# Reshaping a Minibinder Against a Phosphopantetheinyl Transferase

The target is a 4'-phosphopantetheinyl transferase family protein from *Nonomuraea* sp. MG754425.

Target sequence: GPPLHTSTSHSADRVTVALTTDGPIGIDVEAVPDEPVDGMARCALTARERALLEKIPPEERYEAFAKLWVRKEAALKATGLGLRISPLKVEVSGPDEPPALLGWPLDIPPENVRFQPLSPGPGYVATVATITDRPIEAVEFHVPAVGSHFADASLTTAA

Starting minibinder: MPVVVIPMDDLLELARRYFPSRSEEEYRAVLASRDENSGPYAALVAEAKRRGREALDELRRRRQ

Backbone model:
Amino acid sequence: GPPLHTSTSHSADRVTVALTTDGPIGIDVEAVPDEPVDGMARCALTARERALLEKIPPEERYEAFAKLWVRKEAALKATGLGLRISPLKVEVSGPDEPPALLGWPLDIPPENVRFQPLSPGPGYVATVATITDRPIEAVEFHVPAVGSHFADASLTTAA
Amino acid sequence: MPVVVIPMDDLLELARRYFPSRSEEEYRAVLASRDENSGPYAALVAEAKRRGREALDELRRRRQ
Repeated sequence: GPPLHTSTSHSADRVTVALTTDGPIGIDVEAVPDEPVDGMARCALTARERALLEKIPPEERYEAFAKLWVRKEAALKATGLGLRISPLKVEVSGPDEPPALLGWPLDIPPENVRFQPLSPGPGYVATVATITDRPIEAVEFHVPAVGSHFADASLTTAA
Repeated sequence: MPVVVIPMDDLLELARRYFPSRSEEEYRAVLASRDENSGPYAALVAEAKRRGREALDELRRRRQ
């Protein structure tokens, strides 16, 4: 059968797995920071991204930073290059916008990195990114209790 | 083109199945250890991948 692309991520007490046969995939889940993000923002966000973050009310900036971070991490993980490229060289959409890659120093056109935000529960943010020229659909699959199979599982389609 | 995601709560359910004598705190400690090469964390990730592949295959069959 077709090769299975997978990605895993963990942060604090959250772990998740993403799978597809349609292209390289990356997933990132992050606990929302509980300390000021100014230092992390200088190390990880472009000037444009930091300016957008400054427009967010201060109490909401922790989650906003995490949203930008997971987009960069998921996209980079999908390439298989990991930490070899600085997140400062990766431009993503603003925290109040749907996730999108706007630019990076790789040959892959940014529009071919397709994101779907996920719902990892309170205090966390997460997204999946797939490298493909086709639309994607992220389906959160809730594994049912013992003795059940896929037909009995709950499915949630990301918007 | 479907992408299947398996959330944390499902991994804890599988951990209870594989290690039924452990407490909730022990399951959380297993997940926090992140020993990806062997042991309970690696086994949970492998099972999640197996079930995720089955779900992906079934979803595509239903949509063809």

The structures described here are computed models, and whether a change strengthens, weakens or preserves binding is likewise a computed judgment, not a measurement.

## P2→V

P2 sits in the binder's first strand, where its backbone hydrogen-bonds to the target's T20. The change puts a branched, greasy side chain in place of the proline ring.

It is computed to be highly favorable, and V2 is carried forward. V2 packs on the target's T20, I25 and A138, and its backbone pairs with E137 and V139. The whole binder also shifts, and M1 trades some contacts for others. A likely reason is that valine has the backbone N–H that proline lacks, so it can pair more fully within a strand.

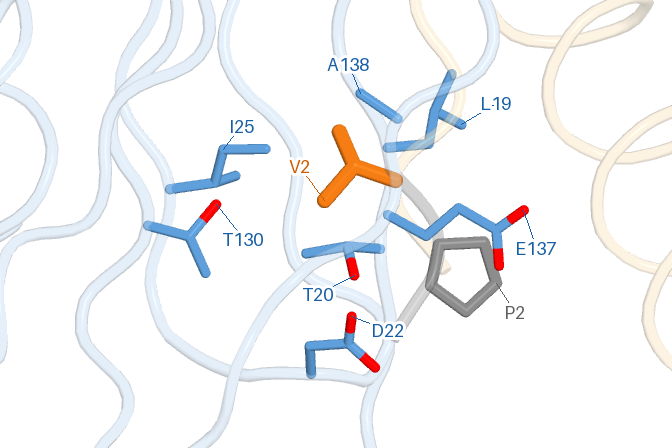
P2→V beside the target's T20, I25, E137 and A138, with the old side chain in gray, the new one in orange and the target's residues in blue. Only one of the repeated predictions is pictured each time, with dashes for its possible hydrogen bonds; the text counts only contacts that most of the models share.

## F19→D

F19 lies in a binder loop and has no steady contact with the target. The change swaps a large aromatic ring for a small, negatively charged side chain.

This is computed to be highly unfavorable, so F19 stays. The variant yields no reliable placement on the target, and there are no new contacts to compare. Since F19 does not touch the target, the loss may come from within the binder, where an aromatic ring can support the fold and a charge cannot replace it.

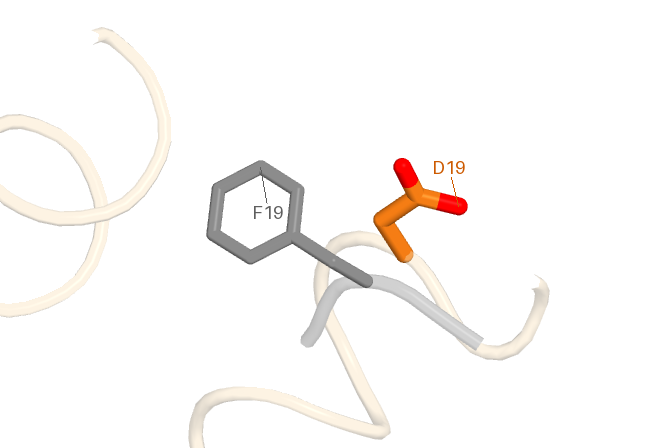
F19→D in its binder loop, with no target residue close enough to be drawn.

## P7→F

P7 is near the end of the binder's first strand and rests against the target's V15. Phenylalanine brings a much larger, aromatic side chain.

The change is computed to be favorable, and F7 joins V2 in the running best. F7 packs on the target's T16, L118, S119, P120, A126, E140 and H142, while its backbone pairs with F141 and V143. The binder shifts again, and M1 now packs on D22, T130 and T132. The broad new contact probably reflects the size of the ring, which reaches far more of the target than proline does.

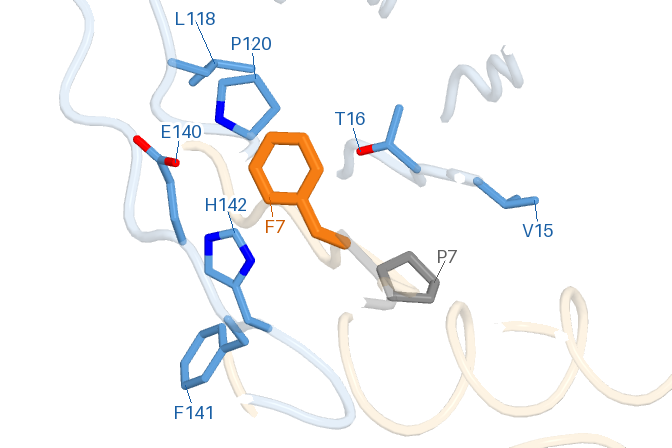
P7→F among the target's V15, T16, L118, P120, E140, F141 and H142.

## E36→I

E36, in a binder loop, makes only a faint contact with the target's T8. Isoleucine replaces its negative charge with a hydrophobic side chain.

The design is computed to be unfavorable compared with the running best, and E36 is kept. I36 grazes T8, H10 and V15 without settling firmly on any of them. Elsewhere, the binder's R34 loses its side-chain hydrogen bond to the backbone of A12, and R17 loses a salt bridge with D152. The loss at R34 may outweigh the weak hydrophobic contact gained.

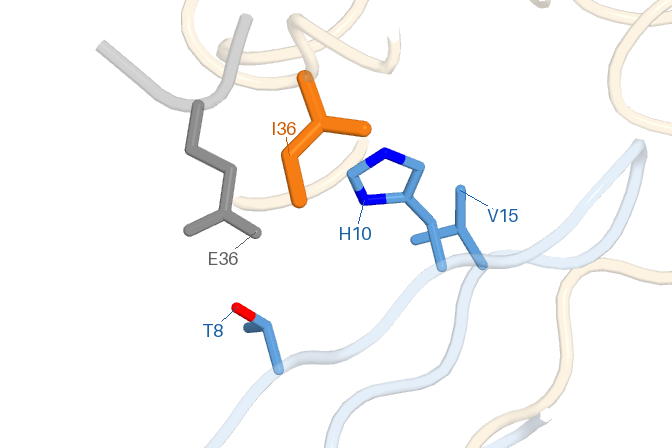
E36→I near the target's T8, H10 and V15, with the old binder laid onto the new pose.

## E13→Q

E13, on the binder's first helix, packs on the target's P144. Glutamine is nearly the same size but carries no charge.

Even this modest swap is computed to be unfavorable, and E13 remains. Q13 has no steady contact with the target, and two salt bridges disappear elsewhere: R17 with D152 and R60 with D22. Losing the negative charge may disturb the arrangement of nearby charges, though the contacts do not show how.

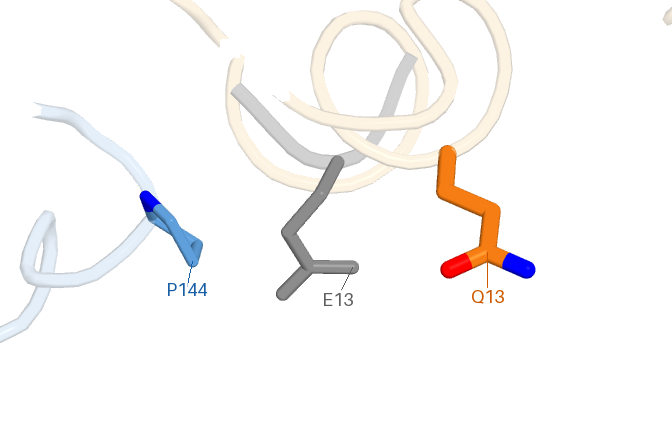
E13→Q beside the target's P144.

## M8→D + D9→E + Y18→I

Three changes arrive together. M8, in the first strand, pairs with the target's V15 through its backbone and packs on it. D9, just after, forms a salt bridge with R14, hydrogen-bonds to H142 and pairs with V143. Y18, on the first helix, has no steady target contact.

The combination is computed to be highly unfavorable, and none of it is kept. D8 packs on R14 instead of V15, E9 only grazes D13 and P144, and I18 touches nothing steadily. The binder also shifts. The disappearance of D9's polar contacts is a plausible cause, but the share owed to each change cannot be separated.

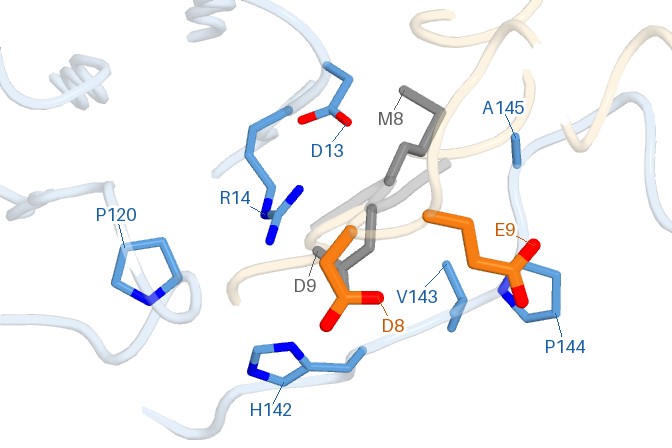
M8→D and D9→E near the target's D13, R14, H142, V143 and P144.

## V4→T

V4 is in the middle of the binder's first strand. Its backbone pairs with the target's L19, and its side chain packs on L19 and F141. Threonine has a similar shape but exchanges a methyl group for a hydroxyl.

The change is computed to be highly unfavorable, and V4 stays. T4 keeps the backbone pairing and the contact with F141 but no longer packs on L19. The pose moves, and the binder's D9, D10 and L14 lose contacts with H142, P144 and V143. A polar hydroxyl is probably a poor match for such greasy neighbors.

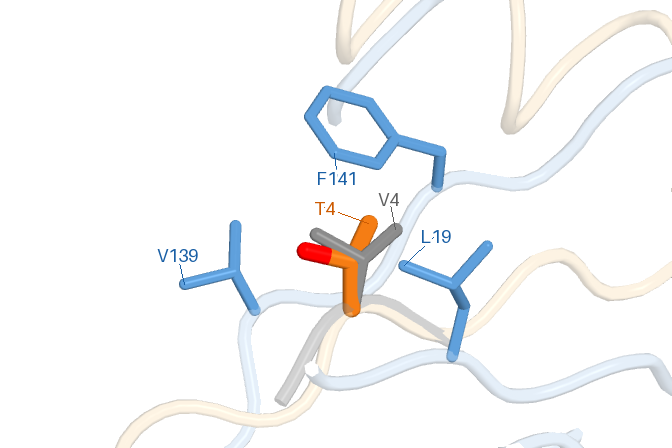
V4→T between the target's L19, V139 and F141.

## E47→R

E47, on the binder's third helix, only brushes the target's F150. Arginine reverses the charge and lengthens the side chain.

The result is computed to be highly unfavorable, so E47 is retained. R47 has no steady contact with the target, and the binder shifts, with M1 giving up D22, T130 and T132 for other contacts. So light an original contact does not explain so large a penalty. The reversed charge may act through the binder itself or through the shift in pose.

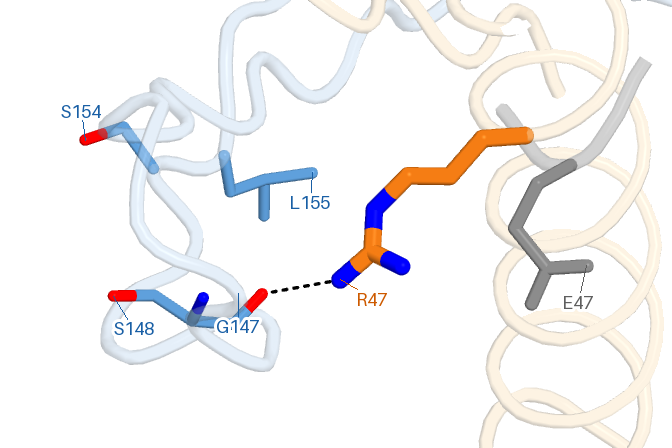
E47→R near the target's G147, S148, S154 and L155.

## G52→Q

G52, also on the third helix, lies close to the target's L19 but hardly touches it. Glutamine adds a long polar side chain where there was none.

This design, too, is computed to be highly unfavorable, and G52 is kept. No reliable pose emerges, so no new contacts can be described. The likeliest reading is that there is little room here for a side chain of that size.

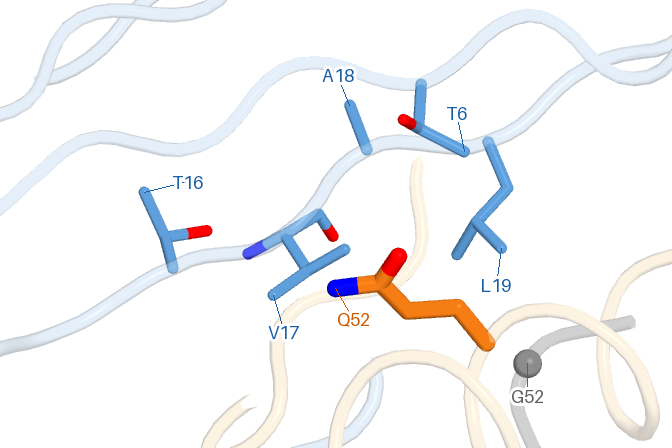
G52→Q near the target's T6, T16, V17, A18 and L19, with the variant laid onto the earlier design's pose.

## L11→M + Y18→L + R63→Y

L11, on the first helix, packs on the target's V15. Y18 has no steady contact, and R63, near the end of the third helix, forms a salt bridge with E137. All three change at once.

Together they are computed to be highly unfavorable, and the running best is unchanged. M11 still packs on V15, and L18 still touches nothing steadily, but Y63 has no steady contact at all. With the pose shifted, V3 loses I25, and D9 loses its polar contacts with R14 and H142. Tyrosine cannot replace arginine's positive charge opposite E137, which may contribute, though no single change can be blamed.

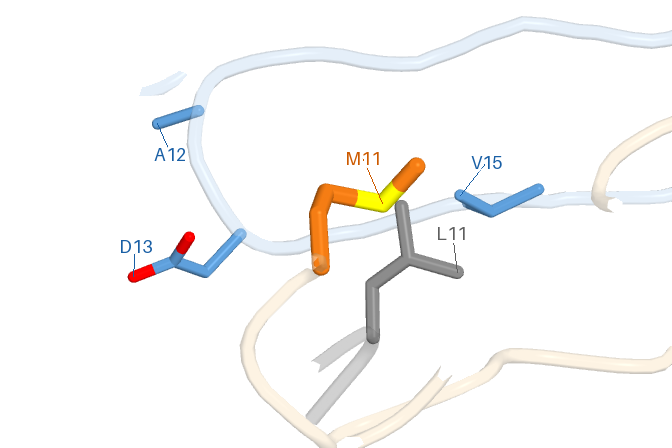
L11→M near the target's A12, D13 and V15.

## M1→V + L14→F + Y18→I

M1 begins the first strand. Its side chain packs on the target's T20, D22, G23, T130 and T132, and its backbone pairs with P135 and E137. L14, on the first helix, packs on V143 and P144, while Y18 lacks a steady contact.

The trio is computed to be unfavorable, and none of it is carried forward. V1 now makes backbone hydrogen bonds to T20 and D22 and packs on E137. F14 moves to A145 and F150, and I18 grazes F150. V2 loses its own backbone bonds to T20 and D22 as the binder shifts. The bulkier F14 may have helped to displace the helix, but the changes cannot be untangled.

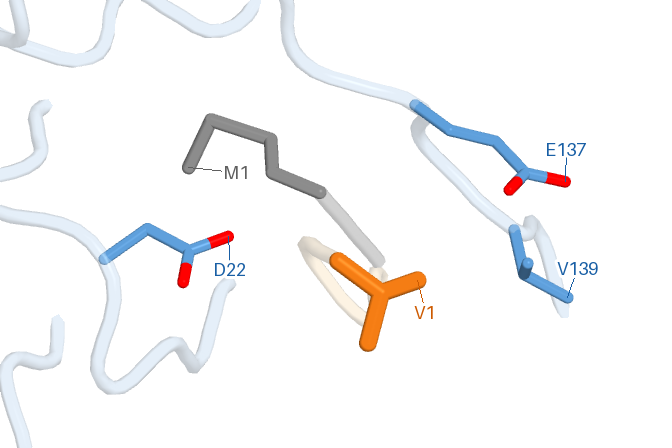
M1→V near the target's D22, E137 and V139, with the old binder laid onto the new pose.

## R63→K

Here R63 changes alone. It forms a salt bridge with the target's E137, and lysine keeps the positive charge on a different side chain.

The change is computed to be neutral, and the running best keeps R63. K63 holds the salt bridge with E137. Elsewhere, M8 gains a contact with V143, and R17 loses its salt bridge with D152. The positive charge seems to be what matters most here, since either side chain can supply it.

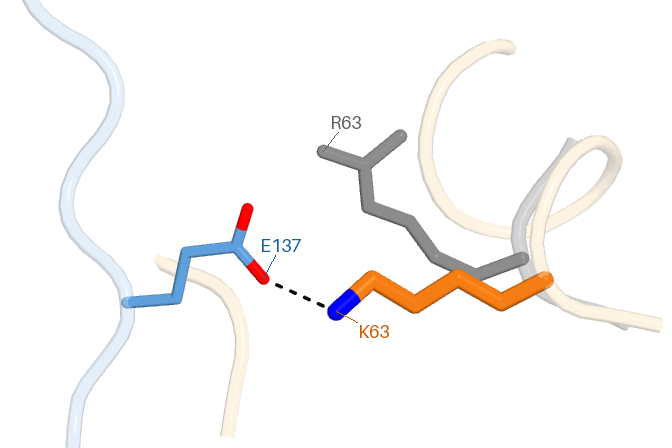
R63→K facing the target's E137.

## E36→M

The loop position that grazes the target's T8 now receives methionine, which is long, flexible and uncharged.

Relative to the running best, this is computed to be unfavorable, and E36 stays. M36 packs on H10, a firmer contact than E36 makes. Yet R34 again loses its hydrogen bond to the backbone of A12, D10 leaves P144 and comes close to the like-charged D13, and K49 loses V17. As with isoleucine, the local hydrophobic gain may not repay the losses around it.

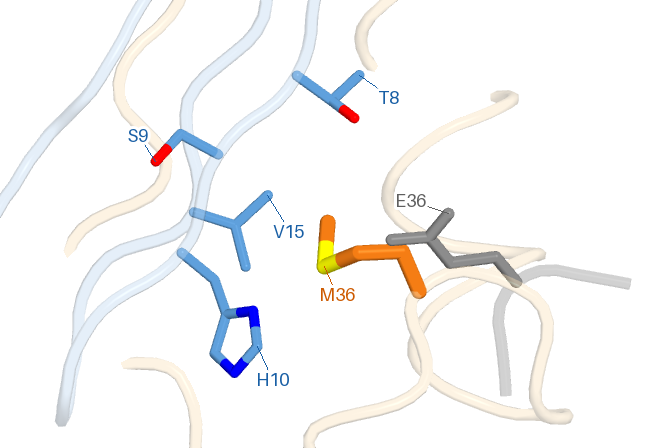
E36→M near the target's T8, S9, H10 and V15.

## F7→D

F7 packs on the target's T16, L118, S119, P120, A126, E140 and H142, and its backbone pairs with F141 and V143. Aspartate removes the ring and introduces a negative charge.

The change is computed to be highly unfavorable, so F7 remains. D7 packs only on V143, and its backbone pairs with V15 instead as the binder shifts. A small charged side chain cannot fill the space taken by the ring, and it is poorly suited to a largely hydrophobic setting.

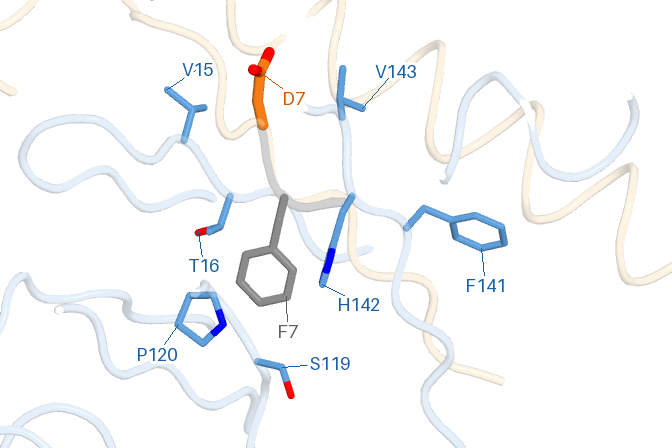
F7→D among the target's V15, T16, P120, F141, H142 and V143.

## E13→D + R34→Y + V45→A

E13 packs on the target's P144. R34, in a loop, packs on H10 and hydrogen-bonds through its side chain to the backbone of A12. V45, on the third helix, lightly touches T8, V15 and V17.

As a set, the changes are computed to be highly unfavorable, and all three original residues stay. D13 and Y34 have no steady contact with the target, while A45 only grazes V15 and V17. The pose shifts as well. Losing arginine's charged, hydrogen-bonding side chain is one plausible contributor, but the shorter side chains at positions 13 and 45 may matter too.

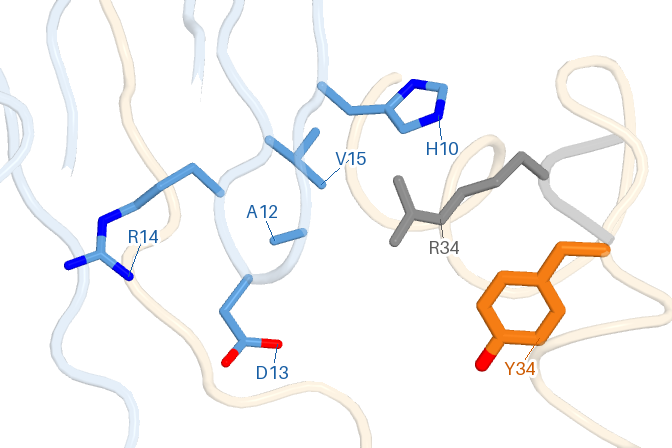
R34→Y near the target's H10, A12, D13, R14 and V15.

## M1→G + L12→V + R51→V

M1 packs on the target's T20, D22, G23, T130 and T132 and pairs with P135 and E137. L12, on the first helix, has no steady target contact. R51, on the third helix, packs on F150.

The combination is computed to be favorable, and all three changes enter the running best. G1 gives up the side-chain contacts but keeps both backbone pairings. V12 remains without a steady contact, and V51 still packs on F150. V3 gains T20, L14 gains F150, and R17 exchanges its salt bridge with D152 for a side-chain hydrogen bond to the backbone of S148. An uncharged valine may suit F150's aromatic ring better than arginine, but the benefit cannot be assigned to any one change.

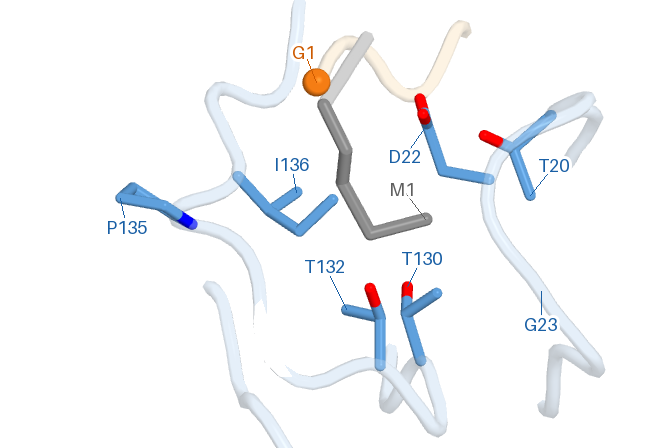
M1→G near the target's T20, D22, G23, T130, T132 and P135.

## D10→E + Y18→I + R62→S

In the running best, D10 packs on the target's P144, and Y18 now packs on F150. R62, on the third helix, barely reaches T156 and T157.

This set is computed to be highly unfavorable, and none of it is adopted. E10, I18 and S62 all lack steady target contacts. L14 also loses F150, and R17 loses its hydrogen bond to the backbone of S148. Replacing Y18 removes an aromatic ring that rests on F150, which may weaken this edge, but the companion changes leave its share uncertain.

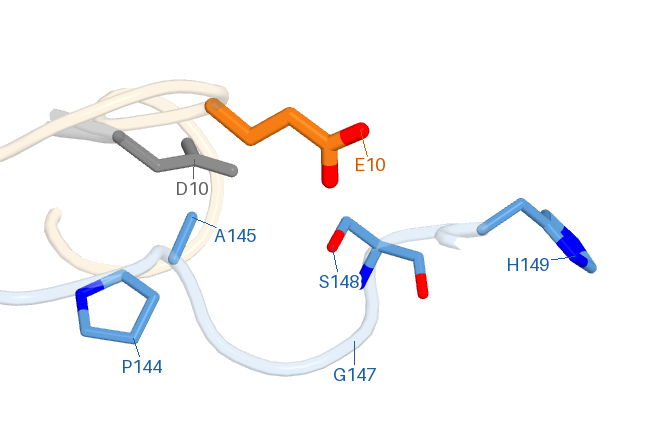
D10→E near the target's P144, A145, G147, S148 and H149.

## The final design

Final minibinder: GVVVVIFMDDLVELARRYFPSRSEEEYRAVLASRDENSGPYAALVAEAKRVGREALDELRRRRQ

The best design carries P2→V, P7→F, M1→G, L12→V and R51→V. It is computed to be far more favorable than the starting minibinder, and its interface is modelled with confidence.

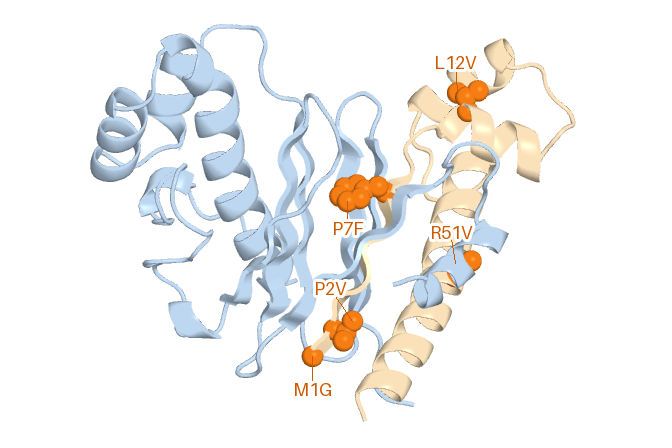
The whole final complex, with the target in pale blue, the binder in pale orange and the side chains that differ from the start shown as orange spheres.

## What this target wants from a binder

The predictions favor a binder whose first strand pairs with two stretches of the target, one around V15 to L19 and the other from E137 to V143. Positions 2 to 6 are best served by side chains that suit a strand and are mostly hydrophobic. Valine outperforms proline at position 2, and at position 4 even threonine carries a large predicted cost. Position 7 wants a large aromatic: phenylalanine is favored over both proline and aspartate.

Around this strand, selected charges appear useful. Position 63 should stay positive to face E137, with arginine and lysine nearly equivalent. D9 meets R14 and H142, and R34 reaches the backbone of A12, but both were changed only alongside other residues, so their individual value is less certain. E13 is worth keeping, as is E36, where two different hydrophobic replacements are both predicted to be worse.

Near F150, valine at position 51 and tyrosine at position 18 fit the best model, although neither was tested alone. Glycine at position 1 is likewise acceptable within a successful set, not proven on its own.

Finally, light contact with the target does not make a position free to change. F19, E47 and G52 touch it little or not at all, yet the replacements tried there carry large predicted penalties. The predictions favor leaving such residues alone, keeping charge out of the hydrophobic strand, and avoiding added bulk at G52.